The starting design is a nanobody whose three CDR loops sit against an acidic helical stretch of the UPF0178 protein SAMN04488099_10371 from Alkalibacterium. All structures and effects on binding described here come from prediction, and none from laboratory measurement.

Target sequence: MKILVDADACPKKETIIAEAQNYQIEVLLVSSISHYSTKELPDGIERIWVDKGCDQADFKIMKLAYPNDIVVTQDYGLASMLLPKRCRVLHHEGYEYTERIIQKLVDGRHISAAMRRSNMNKSRVKSLNPFADEQQYAFDDLLRQVIDEQLDETERVEN

Starting nanobody: QVQLQESGGGLVQAGGSLRLSCTVSGRNFGLGALGWFRQAAGKGREFVAAMYWLNGSTYHTDSVKGRFTISKDSAKNTMYLQMNSLKPEDTAVYYCAHALYSRRNFSESKFDNWGQGTQVTVSS

A model of the two together, with the target as the first chain:
């Protein structure tokens, strides 16, 4: 089990690294080469560089992600592709993507398309925030809980 | 503060079934673990079953494994204990409880918040 981070858009990299070190879990930070840095990283933390362009980090994360991995991203399109792979997908604002959340996003896209065809004001669609009804957690609390759950799942001895 | 309320207890014949409900509210109840405990007359509280709310993983003590099933309804913030093939030995007050840290340690001392309890009586 490892943690993959869509690193260019994630303001919580230091939190993720600190928690991963406490649990001795590998972290892959996927970044655009346009943000290149020679900064040294702790053991178990790797930077994966991708070319500039839309979706390059997403494609790389999809290739590297295995079942039971944890992925941190704000891209719900990436999240929709990772959930079928049995990954846990977190938003840095303290939410987890679920099948229910993805379904809200799919439904919202259908509504937005219908509104464009009807020439309706796009501001009405903002009320379809997929996290609007979700409990927000402090990100470090959520990350620790998800790590604990994934570790216990691999060590399951009862049920 | 996590708050819990049990319902669904009652009198049932041996071999019968009963479903308990635990409605949960409060900040951060989805972190840690939710559990069912029971206390027979004159005895201490013992662990029955637990779940992690976020991923839905479940754990059962050996004496109820295969007979009791823990589940949830996320829309109603409710945890359930489905009890099948009930025995007179299952007679107890059943409690739901919450613990912020549980990494498979479901001892009574780890659980900070408790419901009021619901009586289950299994007649022979």
């Amino acid at each position: 089990m490892k943690i993959l981070v869509d690193a260019d858009a994630c303001p919580k990299k230091e939190t993720i690294i600190a928690e991963a070190q406490n649990y001795q879990i590998e972290v892959l930070l996927v970044s655009s080469i346009s943000h290149y840095s020679t900064k040294e990283l702790p053991d178990g933390i790797e930077r994966i560089w991708v070319d500039k362009g839309c979706d390059q980090a997403d494609f790389k994360i999809m290739k590297l992600a295995y079942p039971n991995d944890i992925v941190v991203t704000q891209d719900y399109g990436l999240a929709s592709m990772l959930l079928p792979k049995r990954c846990r997908v977190l938003h840095h604002e303290g939410y987890e993507y679920t099948e229910r959340i993805i379904q809200k996003l799919v439904d919202g896209r259908h509504i937005s398309a219908a509104m464009r065809r009807s020439n309706m004001n796009k501001s009405r669609v903002k009320s379809l925030n997929p996290f609007a009804d979700e409990q927000q957690y402090a990100f470090d609390d959520l990350l620790r809980q998800v790590i604990d759950e994934q570790l216990d799942e691999t060590e399951r001895v009862e049920n | 503060q996590v708050q819990l309320q049990e319902s669904g207890g009652g009198l049932v014949q041996a071999g019968g079934s009963l479903r308990l409900s635990c409605t949960v509210s409060g900040r951060n109840f989805g972190l840690g673990a939710l559990g069912w405990f029971r206390q027979a007359a004159g005895k201490g509280r013992e662990f029955v079953a637990a779940m992690y709310w976020l991923n839905g993983s479940t754990y059962h003590t050996d004496s109820v494994k295969g007979r009791f099933t823990i589940s949830k309804d996320s829309a109603k913030n409710t945890m359930y204990l489905q009890m099948n093939s009930l025995k007179p030995e299952d007679t107890a007050v059943y409690y739901c409880a919450h613990a912020l840290y549980s990494r498979r340690n479901f001892s009574e001392s780890k659980f900070d918040n408790w419901g009021q309890g619901t009586q289950v009586t299994v007649s022979s």

Residues are numbered sequentially along each chain, without an antibody numbering scheme. In CDR1, L31 rests on the target's Y137, D141 and Q145, and the G32 backbone hydrogen-bonds to Q145. In CDR2, Y52, L54, N55, S57 and T58 follow the helix from Q145 to R156. In CDR3, R103 forms salt bridges with the target's D152 and E155, while R104 also touches D152. Every replacement below is in the nanobody, and each step is compared with the current lead, initially this design.

## Positions 31 and 104

What does L31T+R104L do? Predicted binding is sharply reduced. In the starting design, L31 covers the target's Y137, D141 and Q145, and R104 lies against D152, hydrogen-bonding to its backbone. The variant has no reliable pose. Threonine offers less nonpolar surface, and leucine gives up a positive charge beside an acidic helix, so either could be responsible.

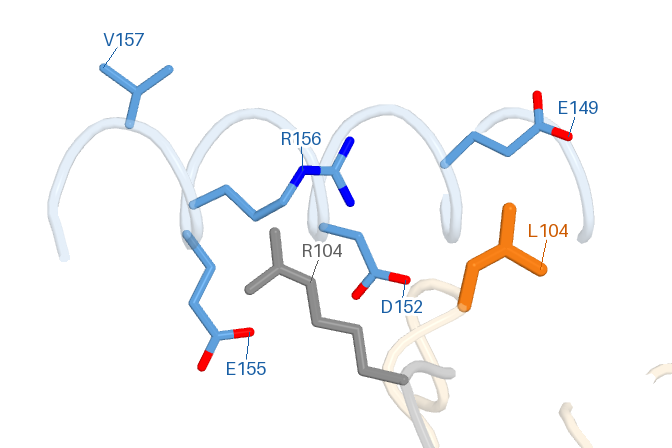
R104L is shown near the target's D152, E155 and R156, with the old side chain gray, the new one orange and target residues blue. Here and below, any dashes link polar atoms that lie close in one sampled model; the text goes by what most predictions agree on, which may be fewer bonds.

## Positions 100 and 111

How does L100S+F111Y fare? Predicted binding is improved. Neither CDR3 position makes steady contact with the target before or after, so their contacts do not explain the gain. An effect on the loop's shape is possible. Both replacements enter the current lead.

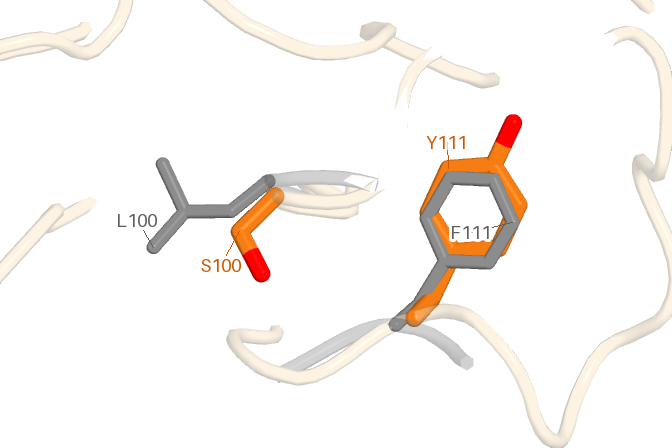
L100S and F111Y are shown, with no target residue close enough to draw.

## Positions 30 and 103

What follows from G30Y+R103S? Predicted affinity is far lower, and the model cannot place the variant with confidence. In the lead, G30 only grazes the target's Y137, whereas R103 lies along D148, L151 and D152 and pairs with the charges of D152 and E155. Serine has neither that reach nor that charge, a likely cause, although tyrosine may also disturb CDR1.

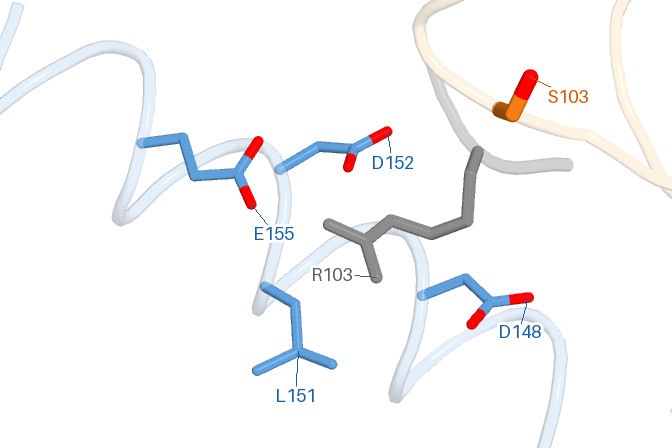
R103S is laid onto the earlier pose beside the target's D148, L151, D152 and E155.

## Positions 55 and 57

What is the effect of N55G+S57A? Predicted binding is stronger. N55 rests against the target's E149 in the lead, and G55 meets that residue through a backbone hydrogen bond. A57 gives up serine's hydrogen bond to E153 and only brushes E153 and R156. Elsewhere, the nanobody's S102 loses contacts it has in the lead with Q145 and D148. Glycine may let CDR2 turn more comfortably against the helix, but its share is not isolated. Both replacements are carried forward.

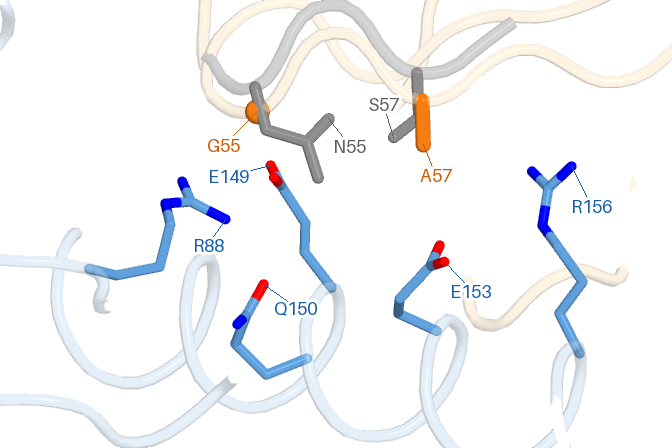
N55G and S57A are shown near the target's E149, E153 and R156.

## Positions 57 and 110

Where does A57S+K110R leave the design? Predicted binding is essentially unchanged. Serine restores the hydrogen bond to the target's E153, and position 110 has no steady contact as either lysine or arginine. The recovered bond seems worth little, perhaps because water serves an exposed glutamate equally well. The lead keeps A57 and K110.

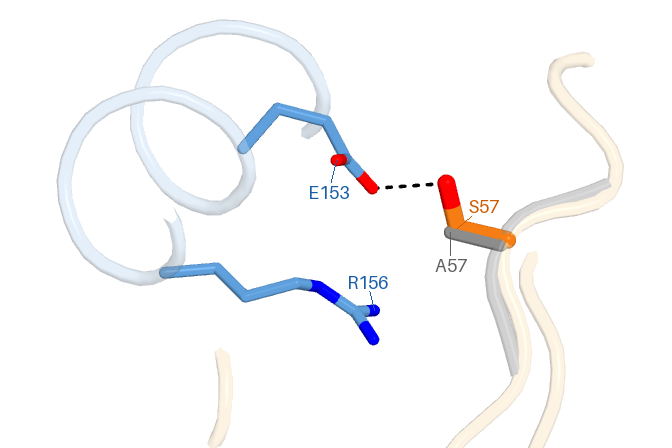
A57S is shown beside the target's E153 and R156.

## Positions 57 and 105

And what about A57S+N105Y? Predicted affinity stays about level. S57 again bonds to the target's E153, and Y105 skims D152, where asparagine has no steady contact. The nanobody's N28 gains packing against Y137, while R104 loses its hydrogen bond and packing with D152. These shifts may cancel out, and neither replacement is kept.

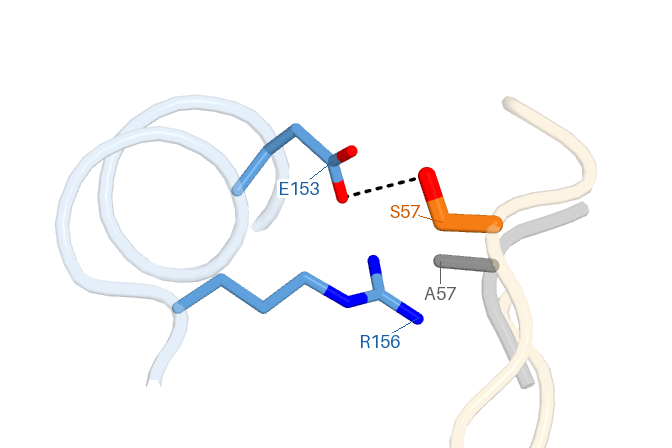
A57S is shown with the target's E153 and R156 nearby.

## Positions 52 and 59

What comes of Y52H+Y59W? The pair is expected to help. H52 retains tyrosine's packing against the target's E149 and D152, though it loses the hydrogen bond to D152. W59 touches R156 more lightly than Y59 does, and the nanobody's S102 settles back against D148. A smaller ring at 52 may fit more easily between these acidic residues, but the contacts give no clear explanation. Both replacements join the current lead.

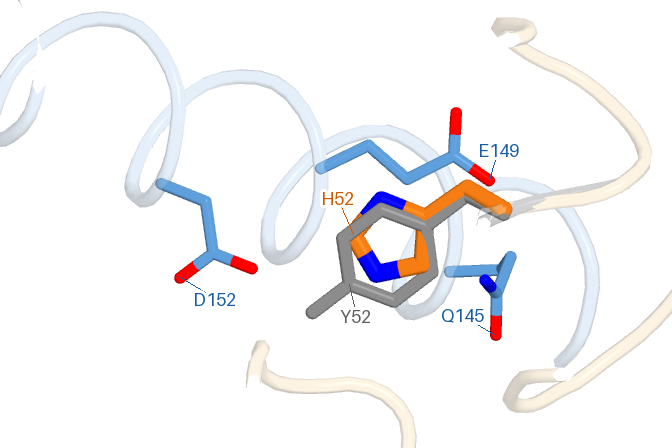
Y52H is shown among the target's Q145, E149 and D152.

## Positions 28 and 103

How does the design respond to N28Y+R103D? Predicted binding is much weaker, with no dependable pose. N28 makes only faint contact with the target's Q135 and Y137, while R103 supplies the salt bridges to D152 and E155. Aspartate would set a negative charge against those carboxylates. That is the more obvious suspect, though a cost from Y28 cannot be excluded.

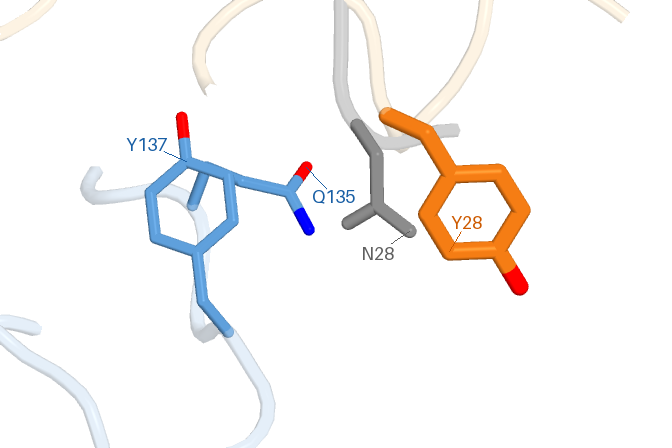
N28Y is laid onto the earlier pose near the target's Q135 and Y137.

## Positions 54 and 103

What happens with L54Y+R103L? The variant is expected to be a far weaker binder, and its placement is uncertain. In the current lead, L54 leans on the target's Y137, and a tyrosine may crowd that spot. Leucine at 103 could in principle still touch L151, but it cannot form salt bridges with D152 and E155.

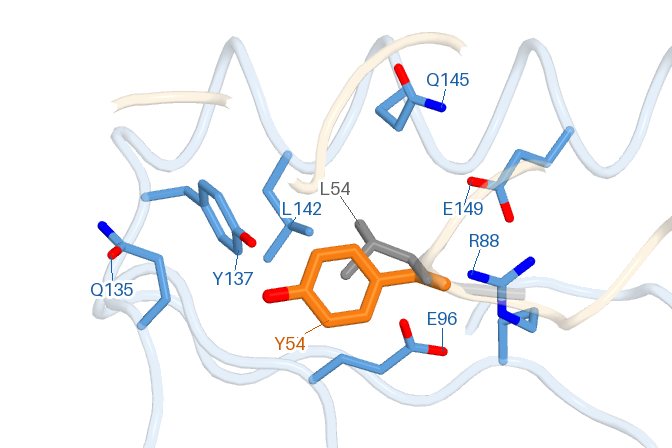
L54Y is laid onto the earlier pose near the target's Y137, L142, Q145 and E149.

## Positions 32 and 102

What does G32F+S102A bring? Predicted affinity is much lower, and no convincing pose emerges. The G32 backbone hydrogen-bonds to the target's Q145, an approach that may leave no room for a phenyl ring. S102 rests on D148, and alanine removes its hydroxyl. Crowding at 32 is plausible, but the two effects cannot be separated.

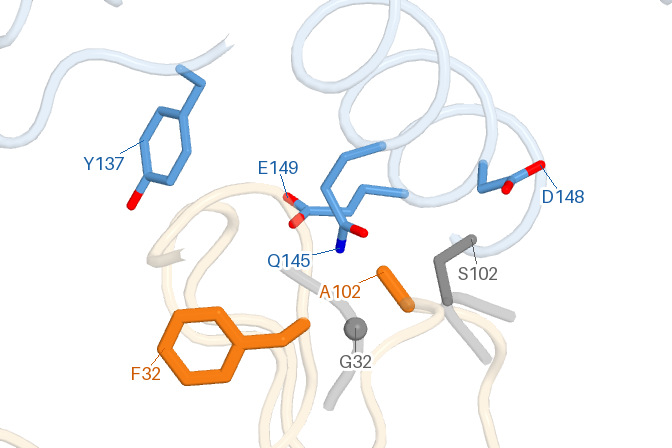
G32F and S102A are laid onto the earlier pose near the target's Y137, Q145, D148 and E149.

## Positions 54 and 103 with charged residues

How does L54K+R103E turn out? Predicted binding is greatly reduced, leaving no trustworthy pose. Lysine puts a charge where leucine meets the ring of the target's Y137. Glutamate reverses the charge facing D152 and E155, so repulsion probably takes the place of the salt bridges.

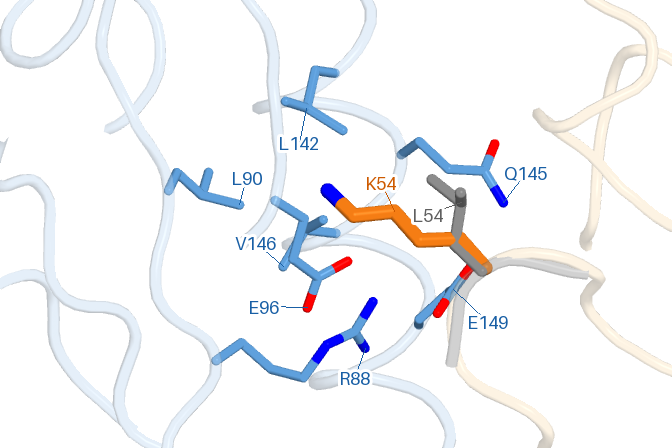
L54K is laid onto the earlier pose near the target's R88, E96, L142, Q145 and E149.

## Positions 52 and 58

What difference does H52N+T58P make? It is expected to hurt. N52 still touches the target's E149 but loses histidine's packing against D152. T58 hydrogen-bonds to R156 through its backbone, whereas P58 has no steady contact, possibly because proline constrains the chain. Either loss could account for the decline, and the lead stays as it is.

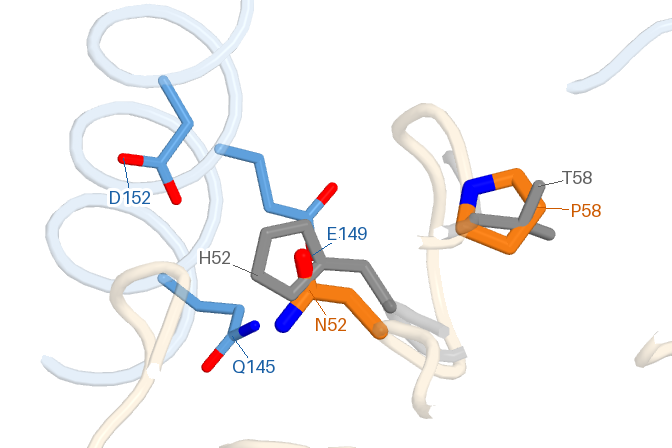
H52N and T58P are shown with the target's Q145, E149 and D152.

## Positions 28 and 102

What is the result of N28G+S102V? Predicted binding is far weaker. G28 keeps a faint contact with the target's Y137 and loses the one with Q135. V102 touches Q145 as well as D148, so it contacts more of the helix than serine does. The contacts do not explain so large a drop. A branched, nonpolar side chain may suit this polar spot poorly, or glycine may loosen CDR1.

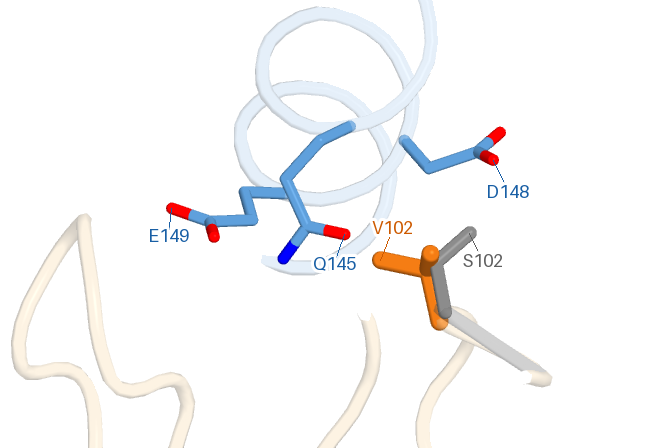
S102V is shown beside the target's Q145, D148 and E149.

## Positions 27 and 102

How does R27A+S102R compare? Predicted binding is about the same. Position 27 has no steady contact either way. Where serine simply rests on the target's D148, R102 forms a salt bridge with it, hydrogen-bonds to Y23 and lies against R144 and Q145. Its charge also comes close to that of R144, which may offset the gains. A long side chain appears to fit here, but neither replacement is adopted.

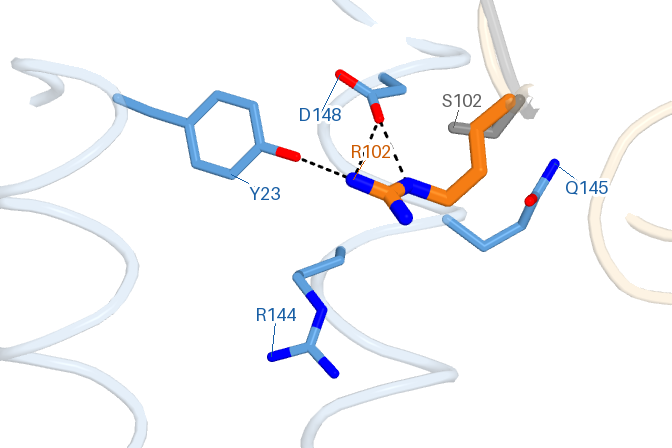
S102R is shown among the target's Y23, R144, Q145 and D148.

## Positions 54 and 103 with smaller residues

What does the model make of L54V+R103N? Predicted affinity is far lower, and the pose is unresolved. Valine is nonpolar like leucine but may fall short of the target's Y137. Asparagine can donate hydrogen bonds, yet lacks the length and charge with which R103 engages D152 and E155.

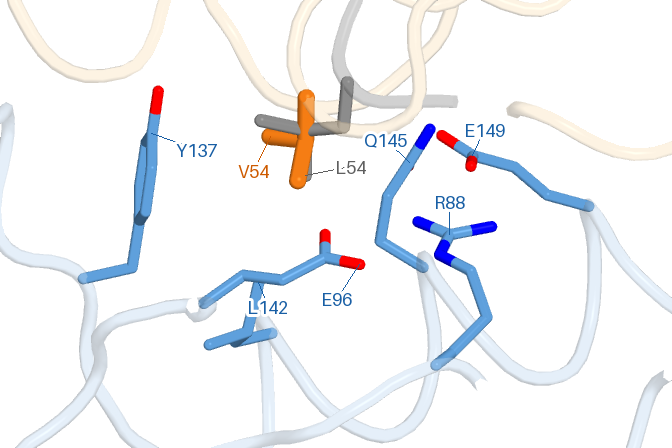
L54V is shown near the target's Y137, L142, Q145 and E149.

## Positions 31 and 57

What happens under L31N+A57E? The pair is expected to hurt badly, and the variant finds no secure placement. Asparagine puts a polar amide where leucine covers the target's Y137, D141 and Q145. Glutamate brings a negative charge to a position that borders E153 as well as R156. Lost packing and repulsion are both reasonable explanations.

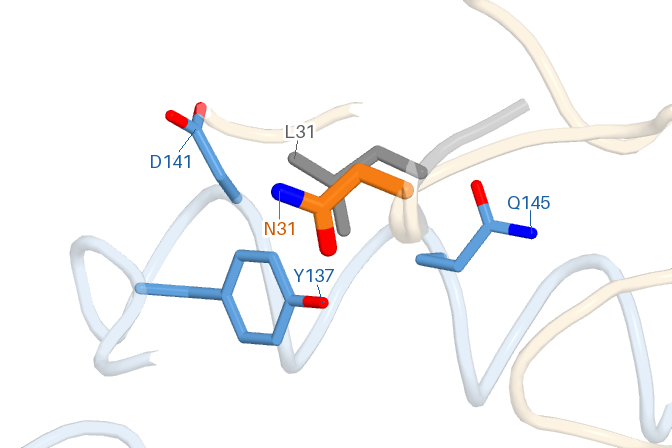
L31N is laid onto the earlier pose beside the target's Y137, D141 and Q145.

## Positions 54 and 104

Where does L54F+R104Y lead? Predicted binding is much weaker, with no pose that can be relied on. Phenylalanine adds bulk where L54 meets the target's Y137. R104 rests on D152 and makes a backbone hydrogen bond with it, while lying near the like-charged R156. Tyrosine would remove that repulsion, but also any attraction to the acidic helix. Either ring may fit poorly.

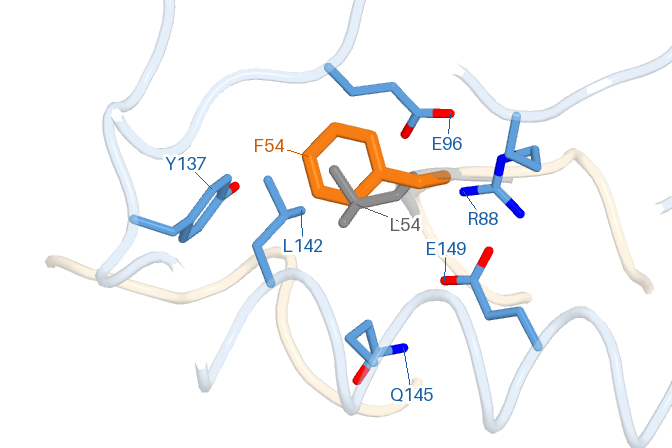
L54F is laid onto the earlier pose near the target's Y137, L142, Q145 and E149.

## What the target favors

The best design overall is the current lead, carrying Y52H+N55G+S57A+Y59W+L100S+F111Y. Its interface is modelled with confidence, and its predicted binding is much stronger than that of the starting design.

Final nanobody: QVQLQESGGGLVQAGGSLRLSCTVSGRNFGLGALGWFRQAAGKGREFVAAMHWLGGATWHTDSVKGRFTISKDSAKNTMYLQMNSLKPEDTAVYYCAHASYSRRNFSESKYDNWGQGTQVTVSS

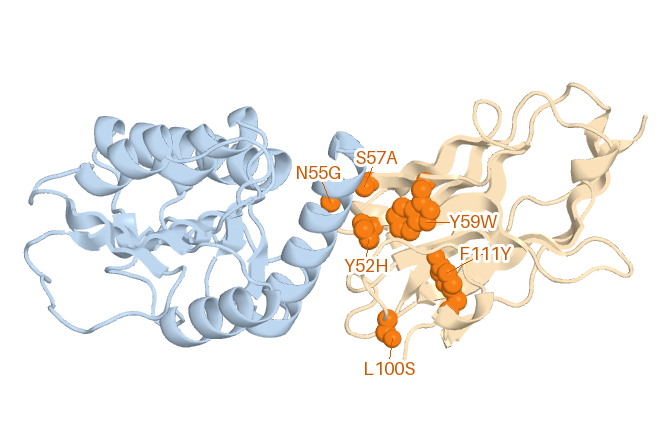
The final complex is shown with the target pale blue, the nanobody pale orange and the side chains that differ from the start as orange spheres.

The predictions favor a long, positively charged side chain at nanobody position 103, reaching the target's D152 and E155, with R104 alongside. They favor leucines at 31 and 54 against Y137, and a compact ring at 52 against E149 and D152. G32, G55 and T58 meet Q145, E149 and R156 through backbone hydrogen bonds, which argues for keeping the glycines and avoiding proline at 58. Serine and arginine both appear acceptable at 102, as do alanine and serine at 57. S100, Y111 and W59 come with predicted gains despite little or no target contact.

Because all replacements come in pairs, these preferences remain inferences. Every variant that replaces L31, L54, R103 or R104 has much weaker predicted binding, although the evidence for L54 is always entangled with the loss of an arginine. The predictions argue against acidic residues facing the helix, bulk at 32, and adding contacts simply for their own sake.